Substitutions in an antibody Fv against the bacterial polar-differentiation response regulator DivK

Target sequence: MSDNYTPYALVADDDVIIRMDAVDILETAGFRVKEASNVEEALELLESDADRFQLLFTDVQMPPSELTGFDLAHKCSKNWPHISILIASGMMLPGENDLPDGAVFVRKPFSAKVVYDHLQVILPDGKKPEPLKTMAS

Starting Fv, with heavy (H:) and light (L:) chains each numbered sequentially: VH: QVQLVQSGAEVKKPGASVKVSCKASGYTFTNYFINWVRQAPGQGLEWMGDIYPGDGKTQYDKKFQGRVTMTRDTSISTAYMELSRLRSDDTAVYYCARGTNKFLPIRAFHVWGQGTTVTVSS VL: DIQMTQSPSFLSASVGDRVTITCRASQGINKKFAWYQQKPEKAPKRLIYAAFILQSGVPSRFSGSGSGTEFTLTISSLQPEDFATYYCQQDYSHPYTFGQGTKLEIK

Backbone model:
């Protein structure tokens, strides 16, 4: 029996291997996943279908784009406030004004457990796919 | 830049009312709860209530029910807290504070106003 | 109403010390919980929310843990600027109650 709620997540990362890992993690949690390799592609997807997305999972640095995942997160928070935001950061820790309110970050490399623990607190219970809800113990 | 700027200090006599304003800037005012918290001299923080500016709905702590009114004016992005029938133990600093937007589950307060000192003395 | 009880009420410590402050909720609140720092004559500053999420811009020496009814703030190596009063708060249900505070003073 499939779950009755399968929201979309958007993964934005220019690294194919890290992006695939993030997709696998989120699909296991019950999301349908769309991929973007840069900020502009992610914005295009959001602008066309934002109502279906409940989660943005974005990297910070996505060359060759001049925009960063922080820029993407701020625009997402302003334009589509229903979307929860998770940011992956390698060596760069976010400063005081880098994240929009309610967005959280995870260090790279990230595990599935770390991702799921953050998802439990940034998604409303009514906006969690059933597999993610059952992971909460 | 997200900011909450409050009206200036007030000196009141017992039995009077006070109305404190909280002007928001740098974000979509109607999407975020505004909370009111007070702190008496040398004491801890006390939540008084909140308002959702999008629809004007309020929740008050039972301690203040019947004496407090929280309102907003969306045209000037300003929230108000009015406390009536003031007593000397209402002497405190009054803060407005904002959490994350309504659509997200976190309600704890990230952005705070600078505080408004209300002194009630005869 | 959910009561939040902090322990200790006063704490005296030296620069470099590891400090732990606890807060107990009178009922289960999941991870709907935050820590604030307040310095004299200033508004509180949110340090940690959702029990374990560090607010951006807050030094990594601050950490939070806990779920359900018991929550802990840890400062791994105390700095001079950390001497302040610390408050816990639940954001699980109205009214969003605070603990009574923990005043951290220099020894």
């Amino acid at each position: 029996m499939s779950d009755n709620y399968t929201p979309y997540a958007l993964v934005a990362d220019d690294d194919v291997i890290i992006r695939m890992d993030a997709v696998d993690i989120l699909e296991t949690a019950g999301f349908r996943v769309k991929e973007a390799s840069n900020v502009e592609e992610a914005l295009e997807l959001l602008e066309s279908d934002a109502d279906r997305f409940q989660l943005l999972f974005t990297d910070v640095q996505m060359p060759p784009s001049e925009l960063t995942g922080f820029d993407l997160a701020h625009k997402c928070s302003k334009n589509w406030p229903h979307i929860s935001i998770l940011i992956a950061s390698g060596m760069m820790l976010p400063g005081e004004n880098d994240l929009p309110d309610g967005a959280v970050f995870v260090r790279k490399p990230f595990s599935a457990k770390v991702v799921y623990d953050h998802l439990q607190v940034i998604l409303p219970d009514g906006k969690k796919p059933e597999p993610l809800k059952t992971m909460a113990s | 830049q997200v900011q909450l700027v409050q009206s200036g200090a007030e000196v009141k006599k017992p039995g009077a009312s006070v109305k404190v304003s909280c002007k928001a800037s740098g974000y979509t005012f109607t999407n975020y709860f505004i909370n009111w918290v007070r702190q008496a001299p040398g004491q801890g923080l006390e939540w008084m209530g909140d308002i959702y500016p999008g629809d004007g709905k309020t929740q008050y702590d039972k301690k203040f029910q019947g004496r407090v009114t929280m309102t907003r004016d969306t045209s000037i992005s300003t929230a108000y807290m009015e406390l009536s029938r003031l007593r000397s133990d209402d002497t405190a600093v009054y803060y407005c504070a904002r959490g994350t937007n309504k659509f997200l589950p976190i309600r704890a307060f990230h952005v705070w106003g600078q505080g408004t000192t209300v002194t009630v003395s005869s | 109403d959910i009561q939040m009880t902090q322990s200790p009420s006063f704490l005296s410590a030296s620069v470099g010390d590891r400090v732990t402050i606890t807060c107990r909720a009178s009922q289960g609140i999941n991870k709907k919980f935050a820590w604030y720092q307040q310095k004299p004559e200033k508004a509180p500053k949110r340090l940690i929310y959702a029990a374990f999420i560090l607010q951006s811009g807050v030094p990594s020496r601050f950490s939070g843990s806990g779920s359900g009814t018991e929550f802990t703030l840890t400062i791994s190596s105390l700095q001079p600027e950390d001497f302040a009063t610390y408050y816990c708060q639940q954001d699980y249900s109205h009214p969003y109650t605070f603990g009574q505070g923990t005043k951290l003073e220099i020894k």

All structures and binding outcomes here are computed predictions, not measurements.

1. What H:p.Phe103Leu does to predicted binding is weaken it greatly. This CDR-H3 position rests against the target's loop residues Pro81 and His82 with either side chain. With leucine, though, H:Asn101 loses its hydrogen bond to the Pro81 backbone and H:Leu104 leaves target Ser84, while L:Gly57 gains a backbone hydrogen bond with target Pro94. The flat aromatic ring may help seat its neighbours. The starting design remains our reference, the best so far.

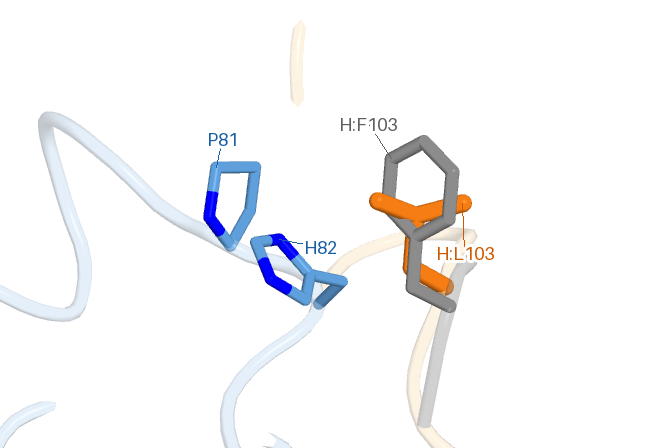
H:p.Phe103Leu beside target Pro81 and His82, with the old side chain gray, the new one orange and target residues blue. Here and below, any dashes link polar atoms that lie close in one sampled model; the text goes by what most predictions agree on, which may be fewer bonds.

2. Variant H:p.Asn31Tyr/H:p.Thr100Tyr/H:p.Phe103Asn/H:p.Pro105Val is predicted to be a severely compromised binder. In the reference, H:Asn31 of CDR-H1 grazes target Pro81, H:Thr100 lies against target Asp101 and Gly102, and H:Pro105 sits on target Ile122, Leu123 and Pro124. The variant cannot be placed reliably, so its contacts are unknown. Losing both the aromatic ring and the rigid proline could reshape CDR-H3, but no single substitution can be blamed.

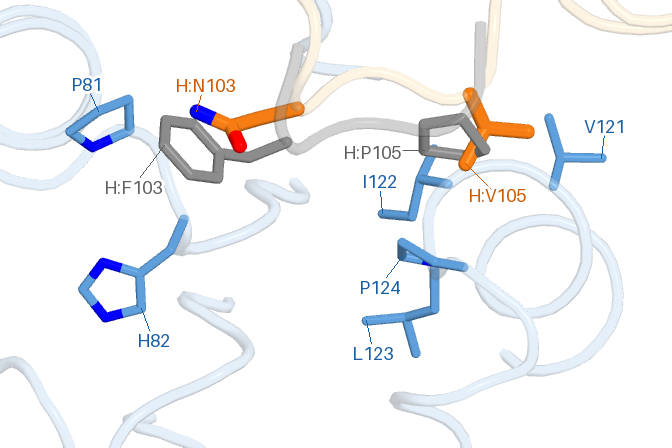
H:p.Pro105Val and H:p.Phe103Asn with target Pro81, His82 and Val121 to Pro124.

3. Under H:p.Gly99Asn/H:p.Asn101Tyr/H:p.His110Gly, modelled binding is far worse. H:Gly99 only brushes target Asp101 in the reference, but H:His110 hydrogen-bonds to it, and H:Asn101 bonds to the backbone of target Pro81. No trustworthy complex emerges for the variant. Glycine has no side chain to offer the aspartate, and tyrosine is much longer than asparagine, so these polar links from CDR-H3 are plausibly disrupted.

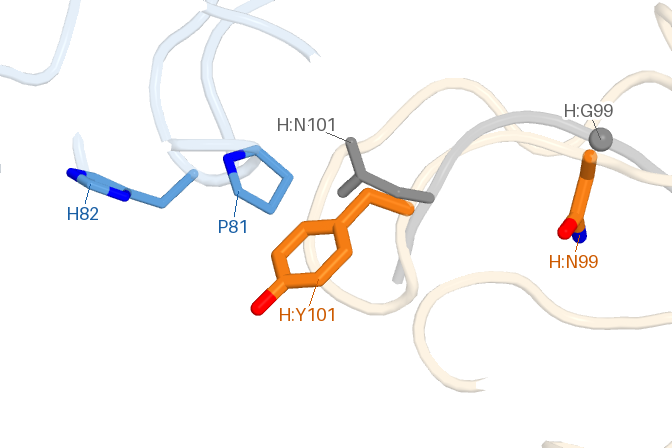
H:p.Asn101Tyr and H:p.Gly99Asn with target Pro81 and His82.

4. What H:p.His110Asn does to computed binding is weaken it. Asparagine still hydrogen-bonds to target Asp101, yet H:Asn101 loses its bond to the target Pro81 backbone. Perhaps the shorter side chain keeps its partner only by shifting the loop.

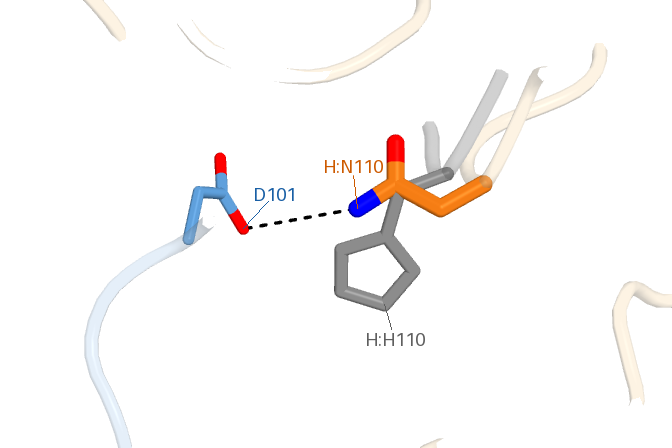
H:p.His110Asn beside target Asp101.

5. Variant H:p.Phe33Glu/H:p.Pro105Val/H:p.His110Leu behaves in the prediction as a much poorer binder. H:Phe33, in CDR-H1, has no lasting target contact, whereas H:Pro105 covers target Ile122 to Pro124 and H:His110 bonds to target Asp101. A leucine side chain cannot make that bond, and valine constrains the backbone less than proline. Either could contribute, but the variant's position on the target is too uncertain to tell.

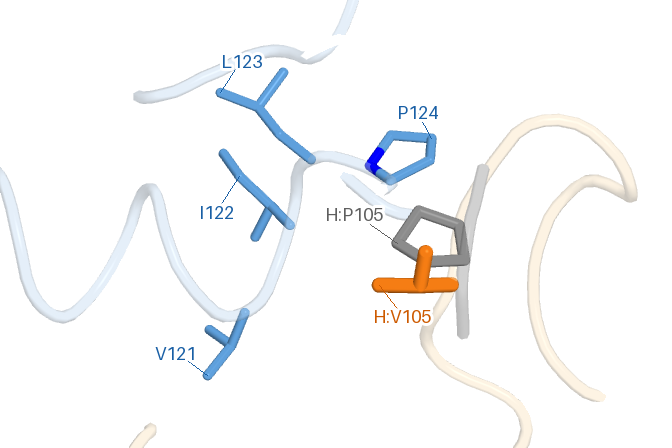
H:p.Pro105Val with target Val121, Ile122, Leu123 and Pro124.

6. Under H:p.Arg107Lys, predicted binding is worse. This CDR-H3 substitution keeps the positive charge, and neither side chain consistently touches the target. Elsewhere, H:His110 gains packing against target Asp101, which does not explain the decline. The reference is still the starting design.

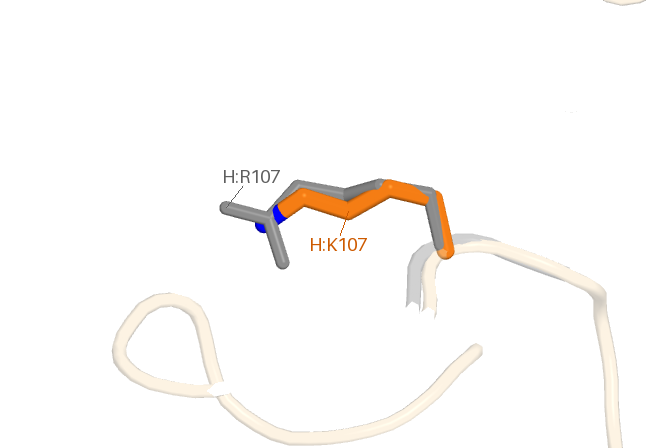
H:p.Arg107Lys, with no target residue near enough to draw.

7. What H:p.Thr100Leu/H:p.Phe103Met/H:p.Pro105Met/L:p.Lys31Met does to expected binding is weaken it sharply. In the reference, the heavy-chain positions meet the target around Asp101, Pro81 and Leu123 respectively, and L:Lys31 of CDR-L1 leans on Val121 in a target helix. The variant has no dependable binding arrangement. All the replacements are hydrophobic, which suggests that nonpolar character alone cannot stand in for the original shapes.

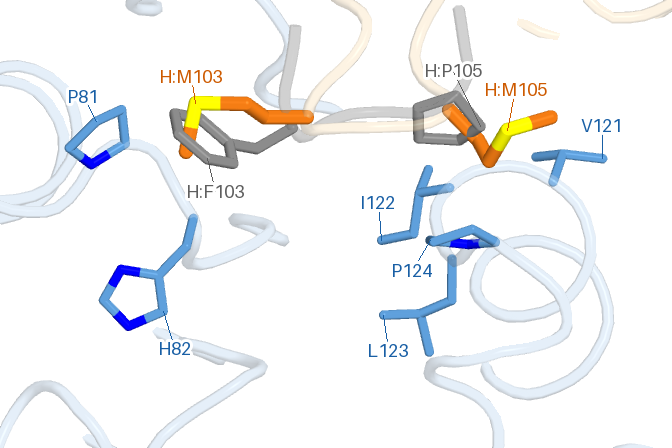
H:p.Pro105Met and H:p.Phe103Met with target Pro81, His82 and Val121 to Pro124.

8. Variant H:p.Gly54Lys/H:p.Thr100Gly/L:p.Asn30Ser is predicted to be an improved binder. The CDR-H2 and CDR-L1 positions make no stable target contact before or after. H:Gly100 gives up the threonine's packing on target Asp101 and Gly102, and H:Leu104 leaves target Ser84, but H:Arg98 now packs against Asp101, its salt-bridge partner. Glycine may give the arginine room, although this round cannot separate the three substitutions. All are carried into the new reference.

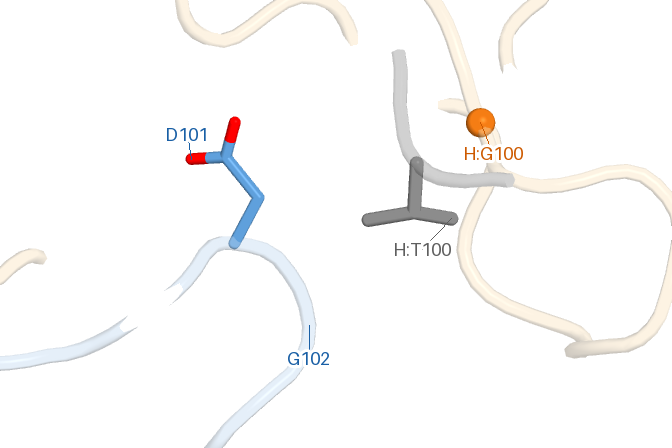
H:p.Thr100Gly beside target Asp101 and Gly102.

9. Under H:p.Phe33Pro/H:p.His110Lys/L:p.Phe52Ser/L:p.Asp91Ile, computed binding is much worse. In the reference, L:Phe52 of CDR-L2 lies across Asp117, His118 and Val121 of the target helix, and H:His110 bonds to target Asp101. H:Phe33 and L:Asp91 have no persistent target contacts. Serine is too small to cover the same stretch of helix, and the other substitutions could disturb the binding loops, but without a reliable complex this remains inference.

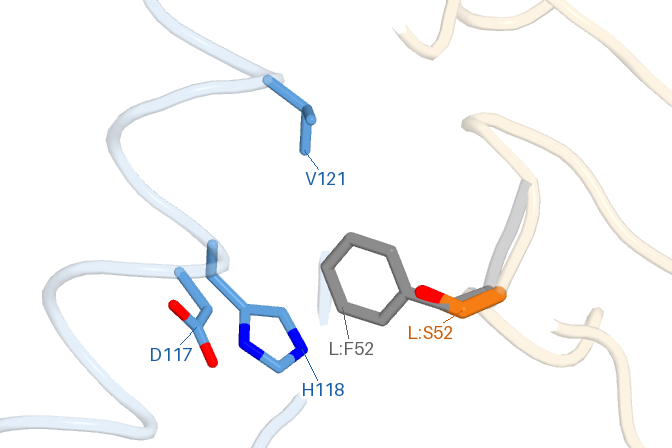
L:p.Phe52Ser, overlaid on the earlier design's pose, with target Asp117, His118 and Val121.

10. What H:p.Phe103Asp does to predicted binding is weaken it. Aspartate stays against target His82 but loses Pro81, whose nonpolar ring probably suits an aromatic face better than a carboxylate. As in round 1, L:Gly57 gains a backbone hydrogen bond with target Pro94 without making up the loss.

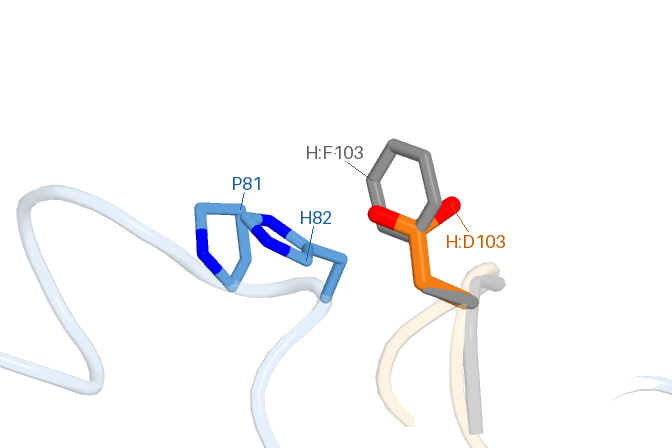
H:p.Phe103Asp beside target Pro81 and His82.

11. Variant H:p.Arg107Lys, made on the current reference, is modelled as an improved binder. Again neither arginine nor lysine holds a target contact, so the contacts offer no explanation. The same substitution is unfavourable in round 6, which suggests that its effect depends on the changes from round 8, perhaps through the shape of CDR-H3. The lysine joins the reference.

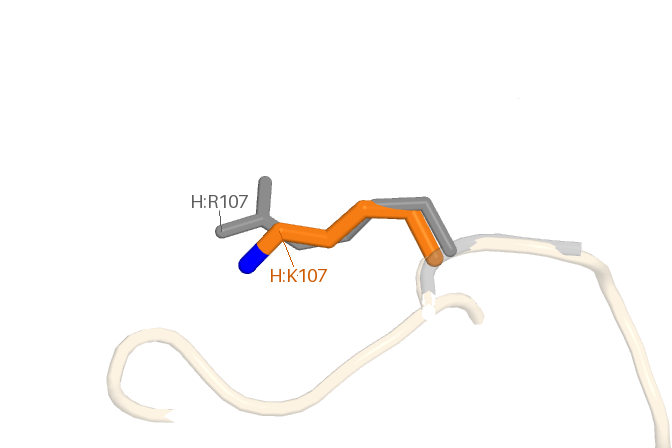
H:p.Arg107Lys, with no target residue within drawing range.

12. Under H:p.Asn31Phe/H:p.Phe103Met/H:p.Leu104Lys/L:p.Lys31Met, expected binding is far worse. H:Phe31 settles on target Pro81, which the asparagine only skims. H:Lys104 hydrogen-bonds to the backbone of target Pro81 and Ile83 and keeps the leucine's contact with His82, but not with Pro124. L:Met31 stays on target Val121, and L:Ser56 reaches target Leu99. However, H:Met103 loses Pro81, and H:Asn101 loses its bond there. The new contacts apparently do not compensate for the original hold on this loop.

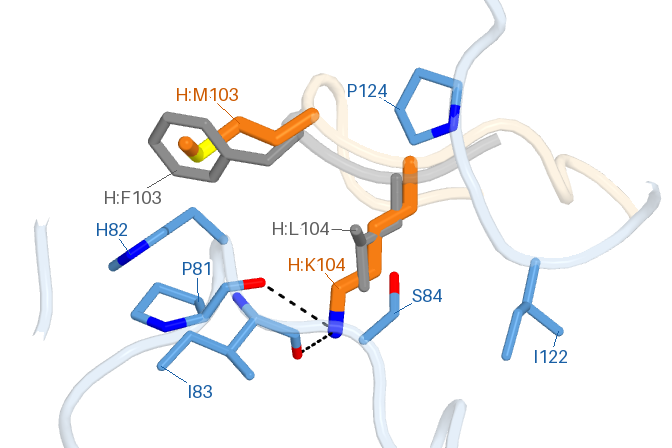
H:p.Leu104Lys and H:p.Phe103Met with target Pro81 to Ser84, Ile122 and Pro124.

13. What H:p.Tyr52Asp/L:p.Phe33Leu/L:p.Tyr49Pro/L:p.His94Thr does to predicted binding is strengthen it. Of these residues, only the framework's L:Tyr49 steadily touches the target, at strand residue Val104, and proline gives that up. H:Phe103 also leaves target His82, and L:Ala50 leaves target Val121. In exchange, L:Arg46 forms a salt bridge with target Asp101, while H:Ile106 and L:Ile53 pick up packing on Val121. Removing the bulky tyrosine may let the interface resettle, though no variant tests that alone. All four substitutions enter the reference.

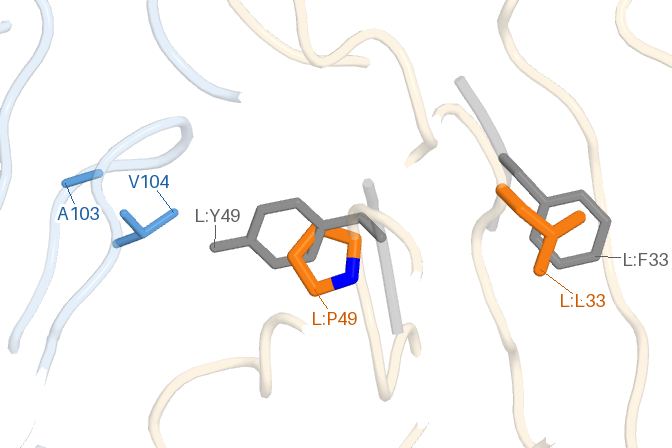
L:p.Tyr49Pro and L:p.Phe33Leu with target Ala103 and Val104.

14. Variant H:p.Phe103Tyr is predicted to bind about as well as the reference. Tyrosine rests on target Pro81 as phenylalanine does, and its hydroxyl brings no evident benefit. Set beside the leucine and aspartate results, this points to the aromatic ring as the useful feature. The reference keeps phenylalanine.

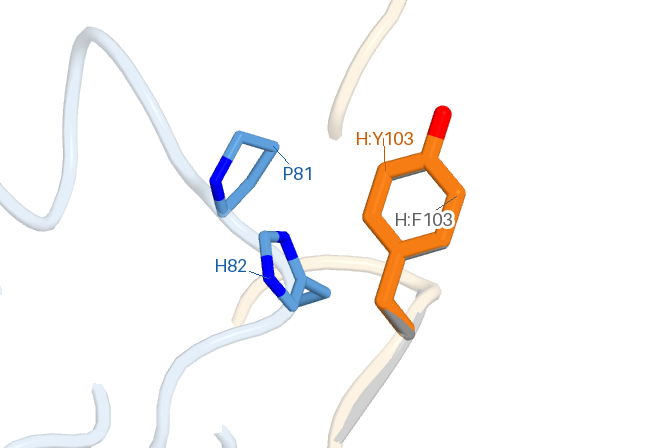
H:p.Phe103Tyr beside target Pro81 and His82.

15. Under H:p.Arg98Tyr/H:p.Pro105Met/L:p.Phe52Ser/L:p.Ser56Trp, modelled binding is much worse. The substitutions remove the charge that pairs with target Asp101, the proline on target Ile122 to Pro124, and the ring on the target helix. They also put a bulky tryptophan where L:Ser56 fits against target Pro94 and Leu99. Any of these could be costly, and no credible placement of the variant is available to distinguish them. The reference stands.

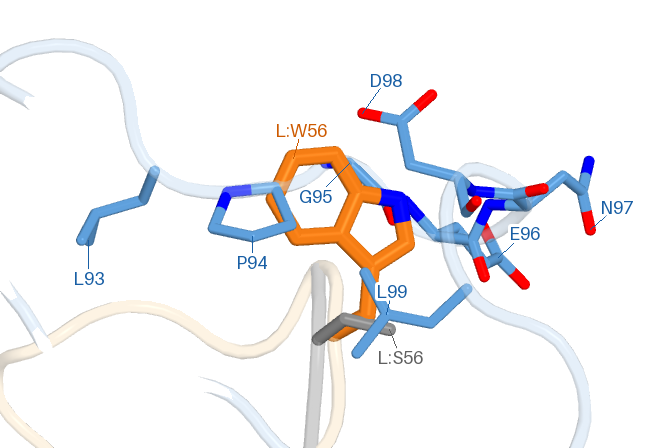
L:p.Ser56Trp, overlaid on the earlier design's pose, with target Leu93 to Leu99.

The best design is the reference from round 13, predicted to bind far better than the start, with a confidently modelled interface. It carries H:p.Tyr52Asp/H:p.Gly54Lys/H:p.Thr100Gly/H:p.Arg107Lys and L:p.Asn30Ser/L:p.Phe33Leu/L:p.Tyr49Pro/L:p.His94Thr.

Final sequence: VH: QVQLVQSGAEVKKPGASVKVSCKASGYTFTNYFINWVRQAPGQGLEWMGDIDPKDGKTQYDKKFQGRVTMTRDTSISTAYMELSRLRSDDTAVYYCARGGNKFLPIKAFHVWGQGTTVTVSS VL: DIQMTQSPSFLSASVGDRVTITCRASQGISKKLAWYQQKPEKAPKRLIPAAFILQSGVPSRFSGSGSGTEFTLTISSLQPEDFATYYCQQDYSTPYTFGQGTKLEIK

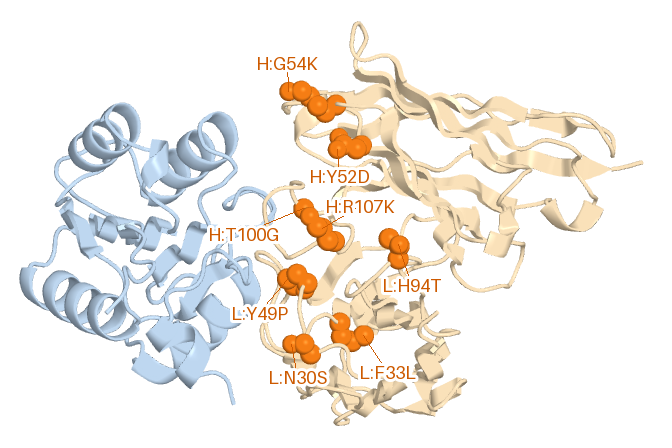
The whole final complex, with the target pale blue, the binder pale orange and side chains that differ from the start as orange spheres.

So what does DivK want from a binder? Around target Asp101, the predictions favour positive charges and hydrogen-bond donors: H:Arg98, L:Arg46 and H:His110. At target Pro81, they favour the backbone hydrogen bond from H:Asn101 and an aromatic ring, either H:Phe103 or H:Tyr103. Nearby, they favour nonpolar side chains, with H:Leu104 on target His82 to Ser84 and H:Pro105 on target Ile122 to Pro124.

The target helix around Val121 is covered by L:Phe52, L:Ile53, H:Ile106 and L:Lys31, while the small L:Ser56 and L:Gly57 meet the target loop at Pro94. Support for individual side chains is firmest at H:Phe103 and H:His110, since the other contact positions are changed only in groups or not at all.

The predictions disfavour losing the ring at H:Phe103, trading H:His110 for asparagine, and replacing several contact residues at once. They favour keeping this core and adjusting positions with little direct contact, judging each substitution in the sequence that will carry it.